The starting design is a 74-residue minibinder that lays its first and third helices against a lysine methyltransferase from Bacteroidota.

Target: MQRIPSIYFANSDLGGRGVFTAADISEGALLEICPVIVMPKAHLKYLDETGLYDYYFIWGQQEEACAIALGYGSLYNHSYRPNAFYLPDFEGKALHFMALRDLKAGEEITVNYNGHPGDEEEVWFMARRLND

Starting design: PRERREFNRELEMEWVEILLRIVKILVKRHGPENAEEIIKFFEDKKEDVEDAEDVDEFIKAFNKFTKELTELAQ

Here is the predicted structure of the unmutated complex.
Amino acid sequence: MQRIPSIYFANSDLGGRGVFTAADISEGALLEICPVIVMPKAHLKYLDETGLYDYYFIWGQQEEACAIALGYGSLYNHSYRPNAFYLPDFEGKALHFMALRDLKAGEEITVNYNGHPGDEEEVWFMARRLND
Amino acid sequence: PRERREFNRELEMEWVEILLRIVKILVKRHGPENAEEIIKFFEDKKEDVEDAEDVDEFIKAFNKFTKELTELAQ
């Protein structure tokens, strides 16, 4: 697993915990490769009844599965104006987090939970996004 | 978690354009001798996405594009 040394988690003004950088980061840089635990989509009904209901990702080329990200992968907070993004590697069972623009030391790193930065679709946890 | 919303080809192609810009930034930063070949490779992969005839073909081509990008970025 790869993670650049400057990123850390801390309490977030967006709610709960978030991921931050202690150093400046250049646009396009790889931040973290997070391995994921992949499960069949049929397991969603069980995950939805647990504390993991806000943390899983829909997974697979046909969205046939779900996954829990390891590393800091489930701690990045959502923004509709994100400074980072993630790309799945389905064969490698990993999520790759990357900078969408230059980041300054001290910034919180955010992603759009809809999968890319321009997606304005309402995310499922709008009433609960502050409950890390 | 993200639920699958209705497919929006124009929105997804805007995302592909942003990703291609990220490719060009990565190539410029590393300064490889084969920079033009790498950029053309990704431009060709973008064309595969653009030319897809249905949603399943689009998703497959898009995932091939992003897989190559994750390898470039490592």

Helix 1 runs from the target's H116 loop across F85 to the E27 loop. Helix 3 crosses target L87, and the binder's N-terminal loop lies near target Y56 and W124. All structures and binding outcomes here are computed, not measured, and may be mistaken.

Trial 1 makes the replacements R29L and I59Y. Binder R29 hydrogen-bonds to the backbone of target E27, and I59 rests on target Q61. In terms of binding, the pair is predicted to be far inferior to the start. The binder shifts, L29 only grazes the target, and Y59 meets target H116. Leucine's inability to form a side-chain hydrogen bond may contribute.

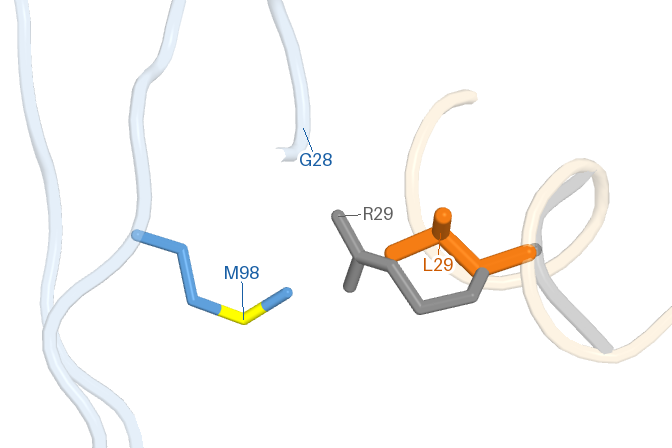
R29L near target G28 and M98, with the old binder overlaid on the new pose, the old side chain gray, the new orange and the target blue. The close-ups each come from a single predicted structure, whose polar contacts are dashed; the description keeps to bonds found in a majority of the models.

Trial 2 combines R2K, at a loop residue brushing target I58, Y113 and W124, with R21Q, at a salt bridge to target E27. Here predicted binding gets much worse. No reliable placement emerges, so the lost charge pair is only a suspect.

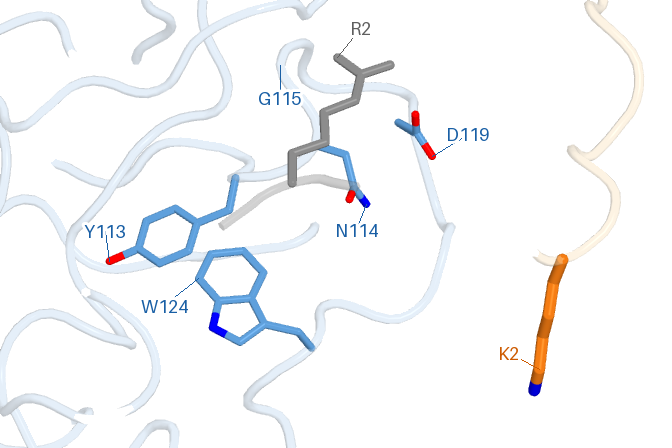
R2K overlaid on the earlier pose, near target Y113 and W124.

Trial 3 makes R5Y, W15Y and R29L. R5 skims target H116 and D119, W15 lies against target F85, H116 and P117, and R29 bonds to target E27. Binding-wise, the variant is predicted to be severely impaired. Its position is too uncertain for contacts to explain why.

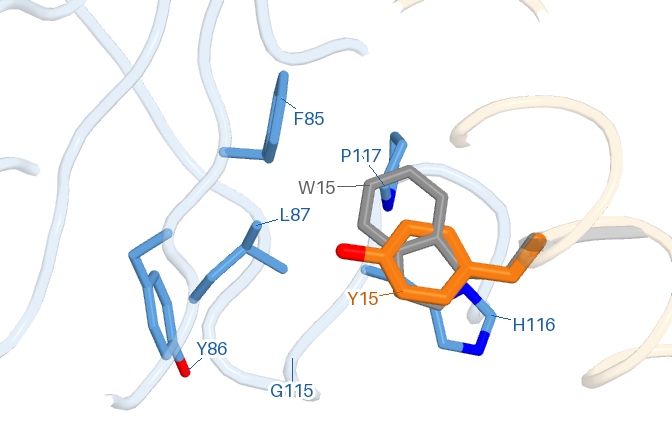
W15Y overlaid on the earlier pose, near target F85, H116 and P117.

Trial 4 makes P1G and L11K, where proline rests on target Y56 and W124 and leucine on target H116 and D119. The pair is expected to bind on par with the running best. G1 gains a backbone hydrogen bond to target Y56, perhaps offsetting the packing lost at both positions. Neither replacement is kept.

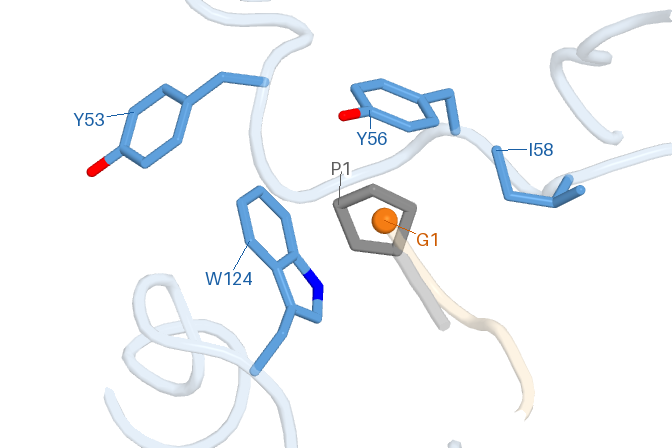
P1G beside target Y53, Y56 and W124.

Trial 5 makes L26Q, R29S and Q74D, at residues touching target G28, E27 and I33 respectively. Modelled binding gets much worse. Q26 bonds to the backbone of target G28, but S29 loses steady contact and D74 makes little. Serine is probably too short to stand in for arginine.

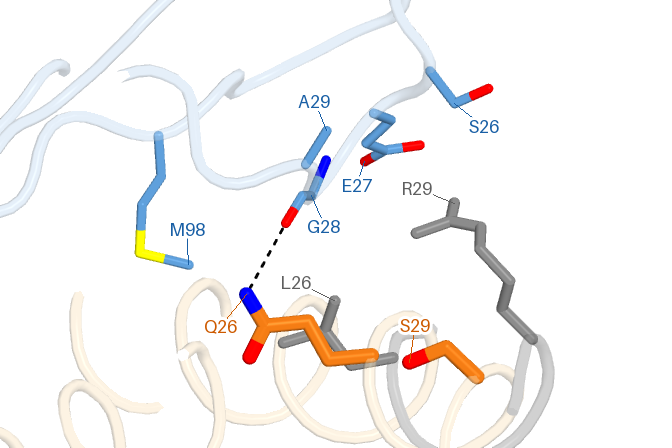
L26Q and R29S beside target E27 and G28.

Trial 6 replaces the lightly engaged loop arginines through R2Q and R5W, and the salt-bridge partner of target E27 through R21I. The variant's computed binding is greatly impaired, with no dependable pose. As in trial 2, losing R21 may matter, but its effect is not isolated.

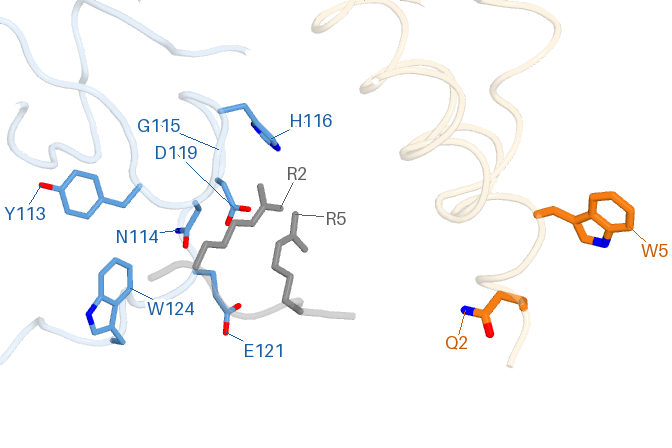
R5W and R2Q overlaid on the earlier pose, near target H116, D119 and W124.

Trial 7 pairs W15Y, between target F85 and H116, with N63L, at a helix 3 residue against target Q61 and F90. The predicted result is a far inferior binder. Y15 bonds to the backbone of target Y86, L63 moves to target L87, and binder E12 loses its hydrogen bond to target H116. The new contacts apparently cannot repay the accompanying shift in pose.

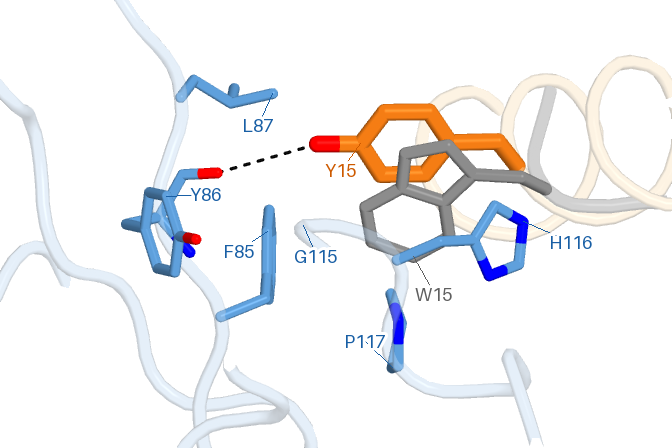
W15Y among target Y86, L87, H116 and P117.

Trial 8 makes L19I and A73R, where leucine covers target F85 and L87 and alanine meets target M98. Predicted binding falls sharply. The binder moves, I19 retains only target L87, and R73 finds no lasting partner. Either isoleucine's branching or arginine's bulk could spoil the fit on these hydrophobic strands.

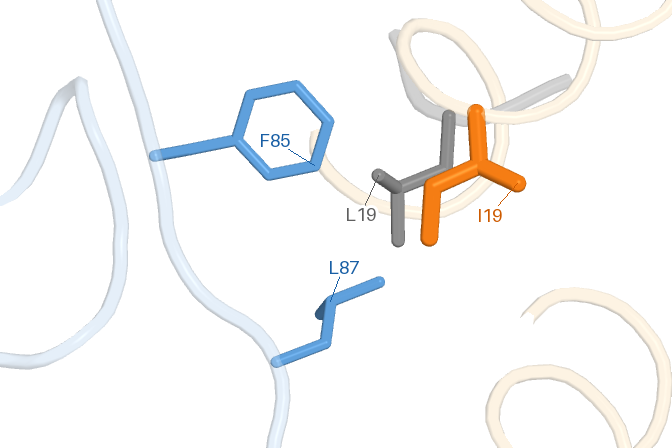
L19I beside target F85 and L87.

Trial 9 combines R2K, E10K and T70V. R2 is loosely engaged, E10 has no stable target contact, and T70 sits on target L87 and H96. Binding-wise, the variant is modelled as impaired. V70 keeps threonine's partners, but binder P1 leaves target Y56 and W124, suggesting a loosened N-terminus.

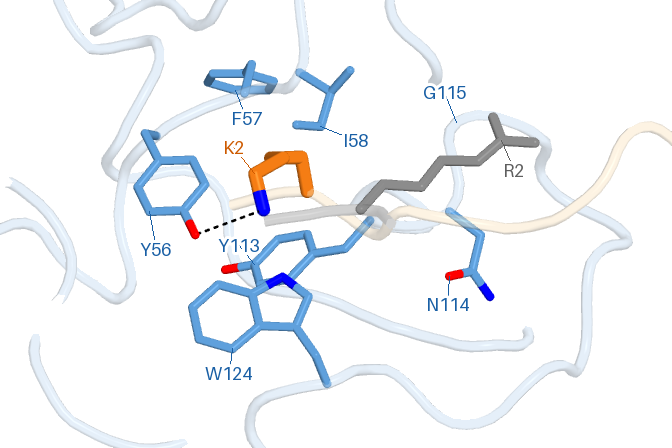
R2K near target Y56, Y113 and W124.

Trial 10 makes E3G, I25V and T70V. E3 has no steady partner, I25 leans on target E27, and T70 on target L87 and H96. These replacements are predicted to make the binder superior, and all pass into the running best. The valines preserve the old contacts, while G3 bonds backbone to backbone with target Y113. Glycine's flexibility plausibly lets the loop settle against the target, although the valines may share the credit.

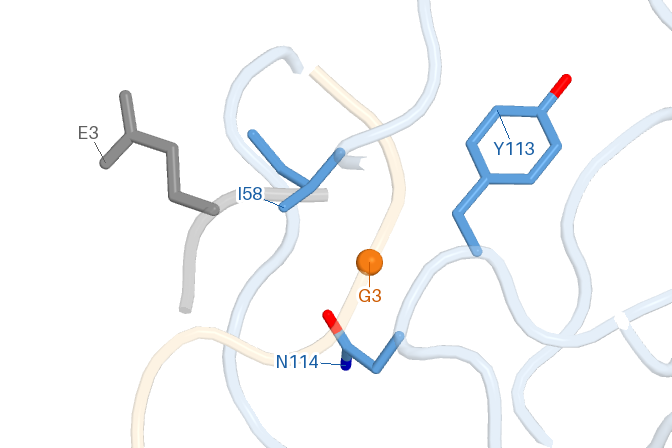
E3G near target I58, Y113 and N114, with the old binder overlaid on the new pose.

Trial 11 makes L26Q and Q74V. L26 rests on target G28, while Q74 touches target I33 and now bonds to target H96. Computed binding gets worse. Q26 again bonds to the target backbone, but V74 scarcely reaches its neighbours, so the new bond may not cover the C-terminal loss.

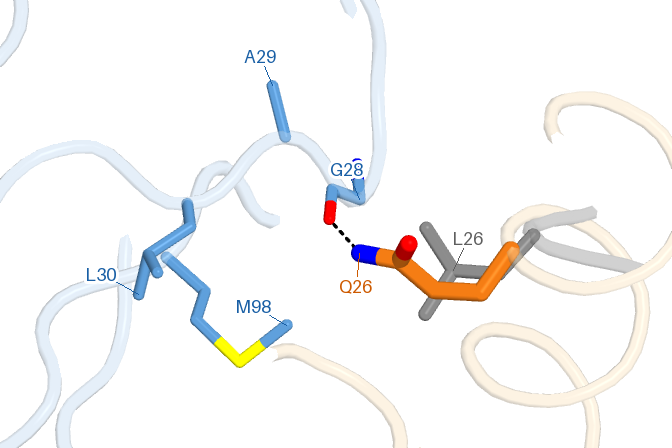
L26Q beside target G28, A29 and M98.

Trial 12 pairs R2K with T66A, whose threonine lies on target L87. In the running best, R2 now nestles among target Y55, F57, Y113 and W124 and bonds to the backbones of target D54 and S74. The variant's predicted binding is improved, and both replacements are kept. K2 gives up those side-chain bonds but retains the aromatic contacts and backbone pairing with target Y56 and I58, while A66 still meets target L87. Aromatic rings can favorably surround lysine's positive charge, though either replacement could explain the gain.

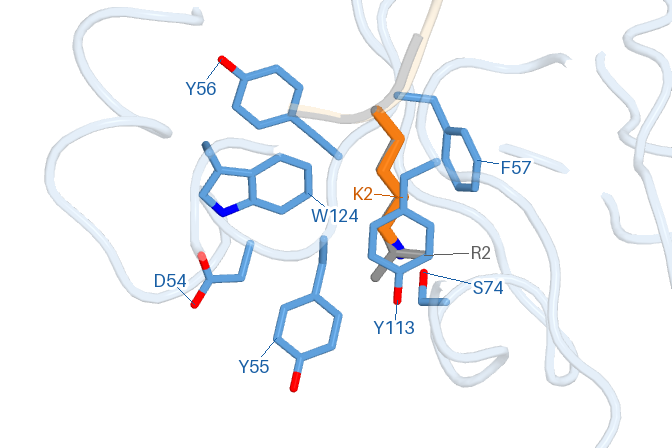
R2K among target Y55, F57, Y113 and W124.

Trial 13 makes P1A, R4S and E12D. P1 lies against target Y53, Y56 and W124, R4 brushes target E63, N114 and H116, and E12 bonds to target H116. The set is expected to bind far less well than the running best. The pose changes, A1 keeps only target Y56 among those rings, and D12 loses the hydrogen bond. The shorter side chains probably lack the necessary reach.

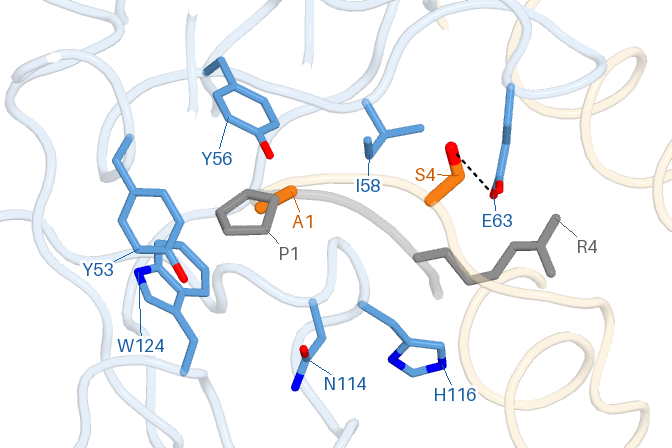
P1A and R4S near target Y56, I58 and E63.

Trial 14 makes K2L, in the target's aromatic pocket, and Q74E, at a residue now resting on target L30. Modelled binding gets much worse. The binder shifts, both new residues make only glancing contact, and G3 loses its bond to target Y113. Hydrophobicity alone seems insufficient for the pocket, though E74 may also contribute.

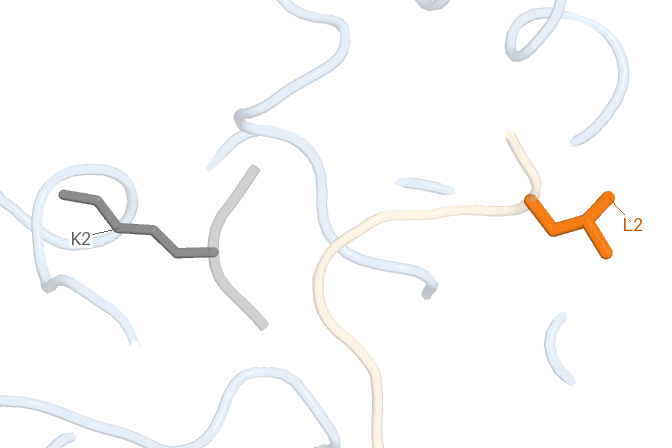
K2L, with the old binder overlaid on the new pose.

Trial 15 makes L26E, against target G28, and F62W, at the edge of target L87. Binding-wise, the variant is predicted to be badly impaired. Both new residues touch those partners, but binder I59 and N63 lose target Q61 and F90. The larger ring may disturb helix 3, or glutamate may be costly to bury.

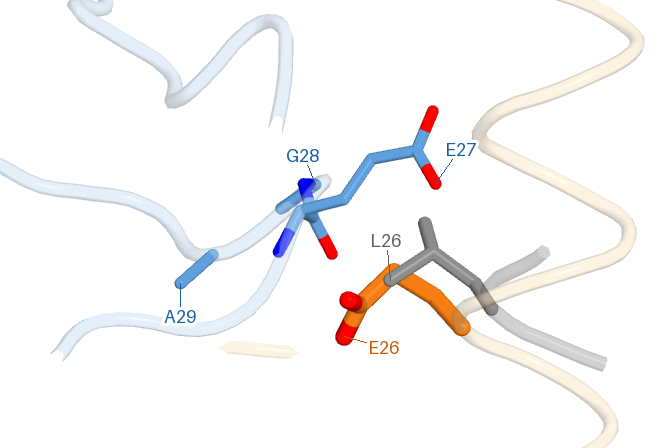
L26E beside target E27, G28 and A29.

Trial 16 combines K2R, in the aromatic pocket, with F62Y, near target L87. Computed binding is inferior to that of the running best. R2 turns toward target Y53 and Y56, P1 takes over target F57 and Y113, and Y62 remains peripheral. This rearrangement probably fills the pocket less well.

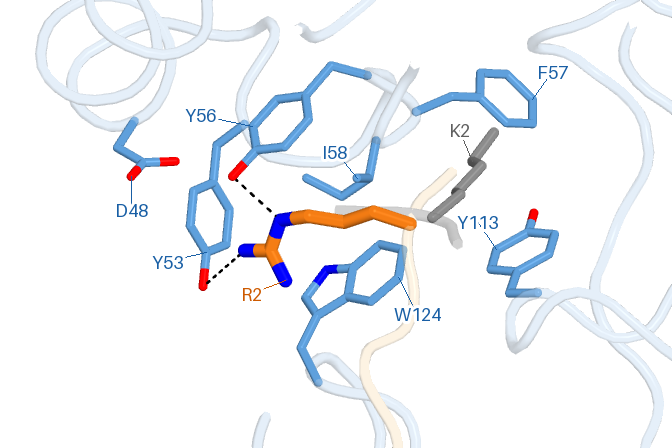
K2R among target Y53, Y56, F57 and W124.

Trial 17 makes V25H and R29H, both at contacts with target E27, and D56H, at a residue skimming target Q61 and Q62. Predicted binding gets worse. H25 bonds to the backbone of target E27 and H56 to target Q62, but H29 disengages. Arginine's long reach may be worth more than these additions.

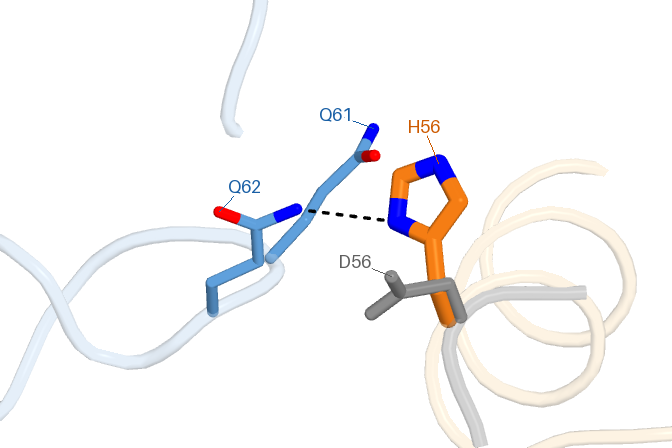
D56H beside target Q61 and Q62.

Trial 18 pairs W15F, against target F85, H116 and P117, with H30K, at a residue without a steady partner. The variant's modelled binding is improved, and it becomes the running best. F15 keeps tryptophan's partners and adds target L87, while K30 stays unengaged. A compact nonpolar ring plausibly suits this patch, although its effect is not isolated.

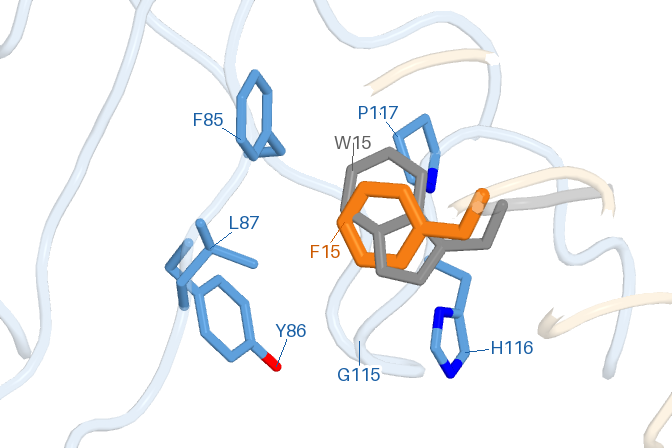
W15F among target F85, L87, H116 and P117.

Trial 19 makes K2R in the aromatic pocket and R29T at the bond to target E27. The pair is predicted to make the binder inferior to the running best. R2 again swings toward target Y53 and Y56, and T29 loses contact, so both changes may carry a cost.

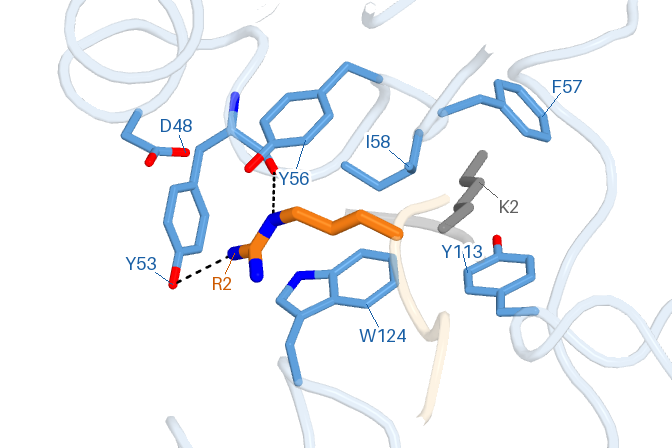
K2R near target Y53, Y56, I58 and W124.

The best design overall comes from trial 18. It carries R2K, E3G, W15F, I25V, H30K, T66A and T70V, has a confidently modelled interface, and is predicted to bind far better than the start.

Final design: PKGRREFNRELEMEFVEILLRIVKVLVKRKGPENAEEIIKFFEDKKEDVEDAEDVDEFIKAFNKFAKELVELAQ

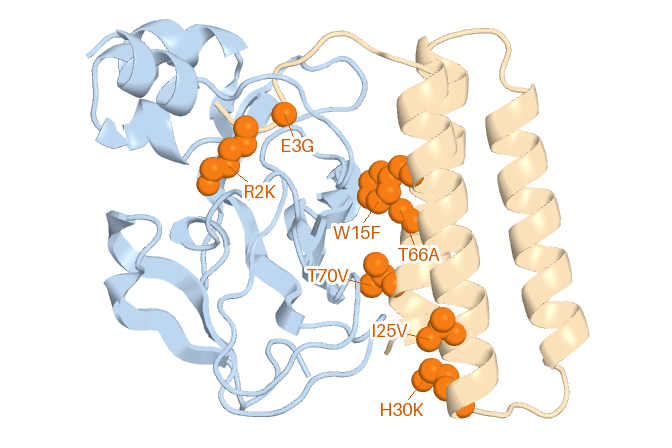
The final complex, with the target pale blue, the binder pale orange and side chains changed from the start as orange spheres.

Against this target, the predictions favor an N-terminal loop with proline at position 1 against aromatic rings, lysine at 2 in the pocket of target Y55, F57, Y113 and W124, and glycine at 3 for backbone pairing. In helix 1 they favor phenylalanine at 15 and aliphatic residues at 19 and 22 over target F85, with leucine at 26 and arginine at 29 along the target's E27 loop. In helix 3, compact nonpolar residues at 66 and 70 suit target L87 and H96.

Because the replacements come in groups, the warnings are tentative. The predictions disfavor leucine at binder position 2, tyrosine at 15, polar residues at 26, larger rings at 62, and the loss of R21, R29 or Q74. They also give little reward for a new hydrogen bond that comes at the expense of established contacts.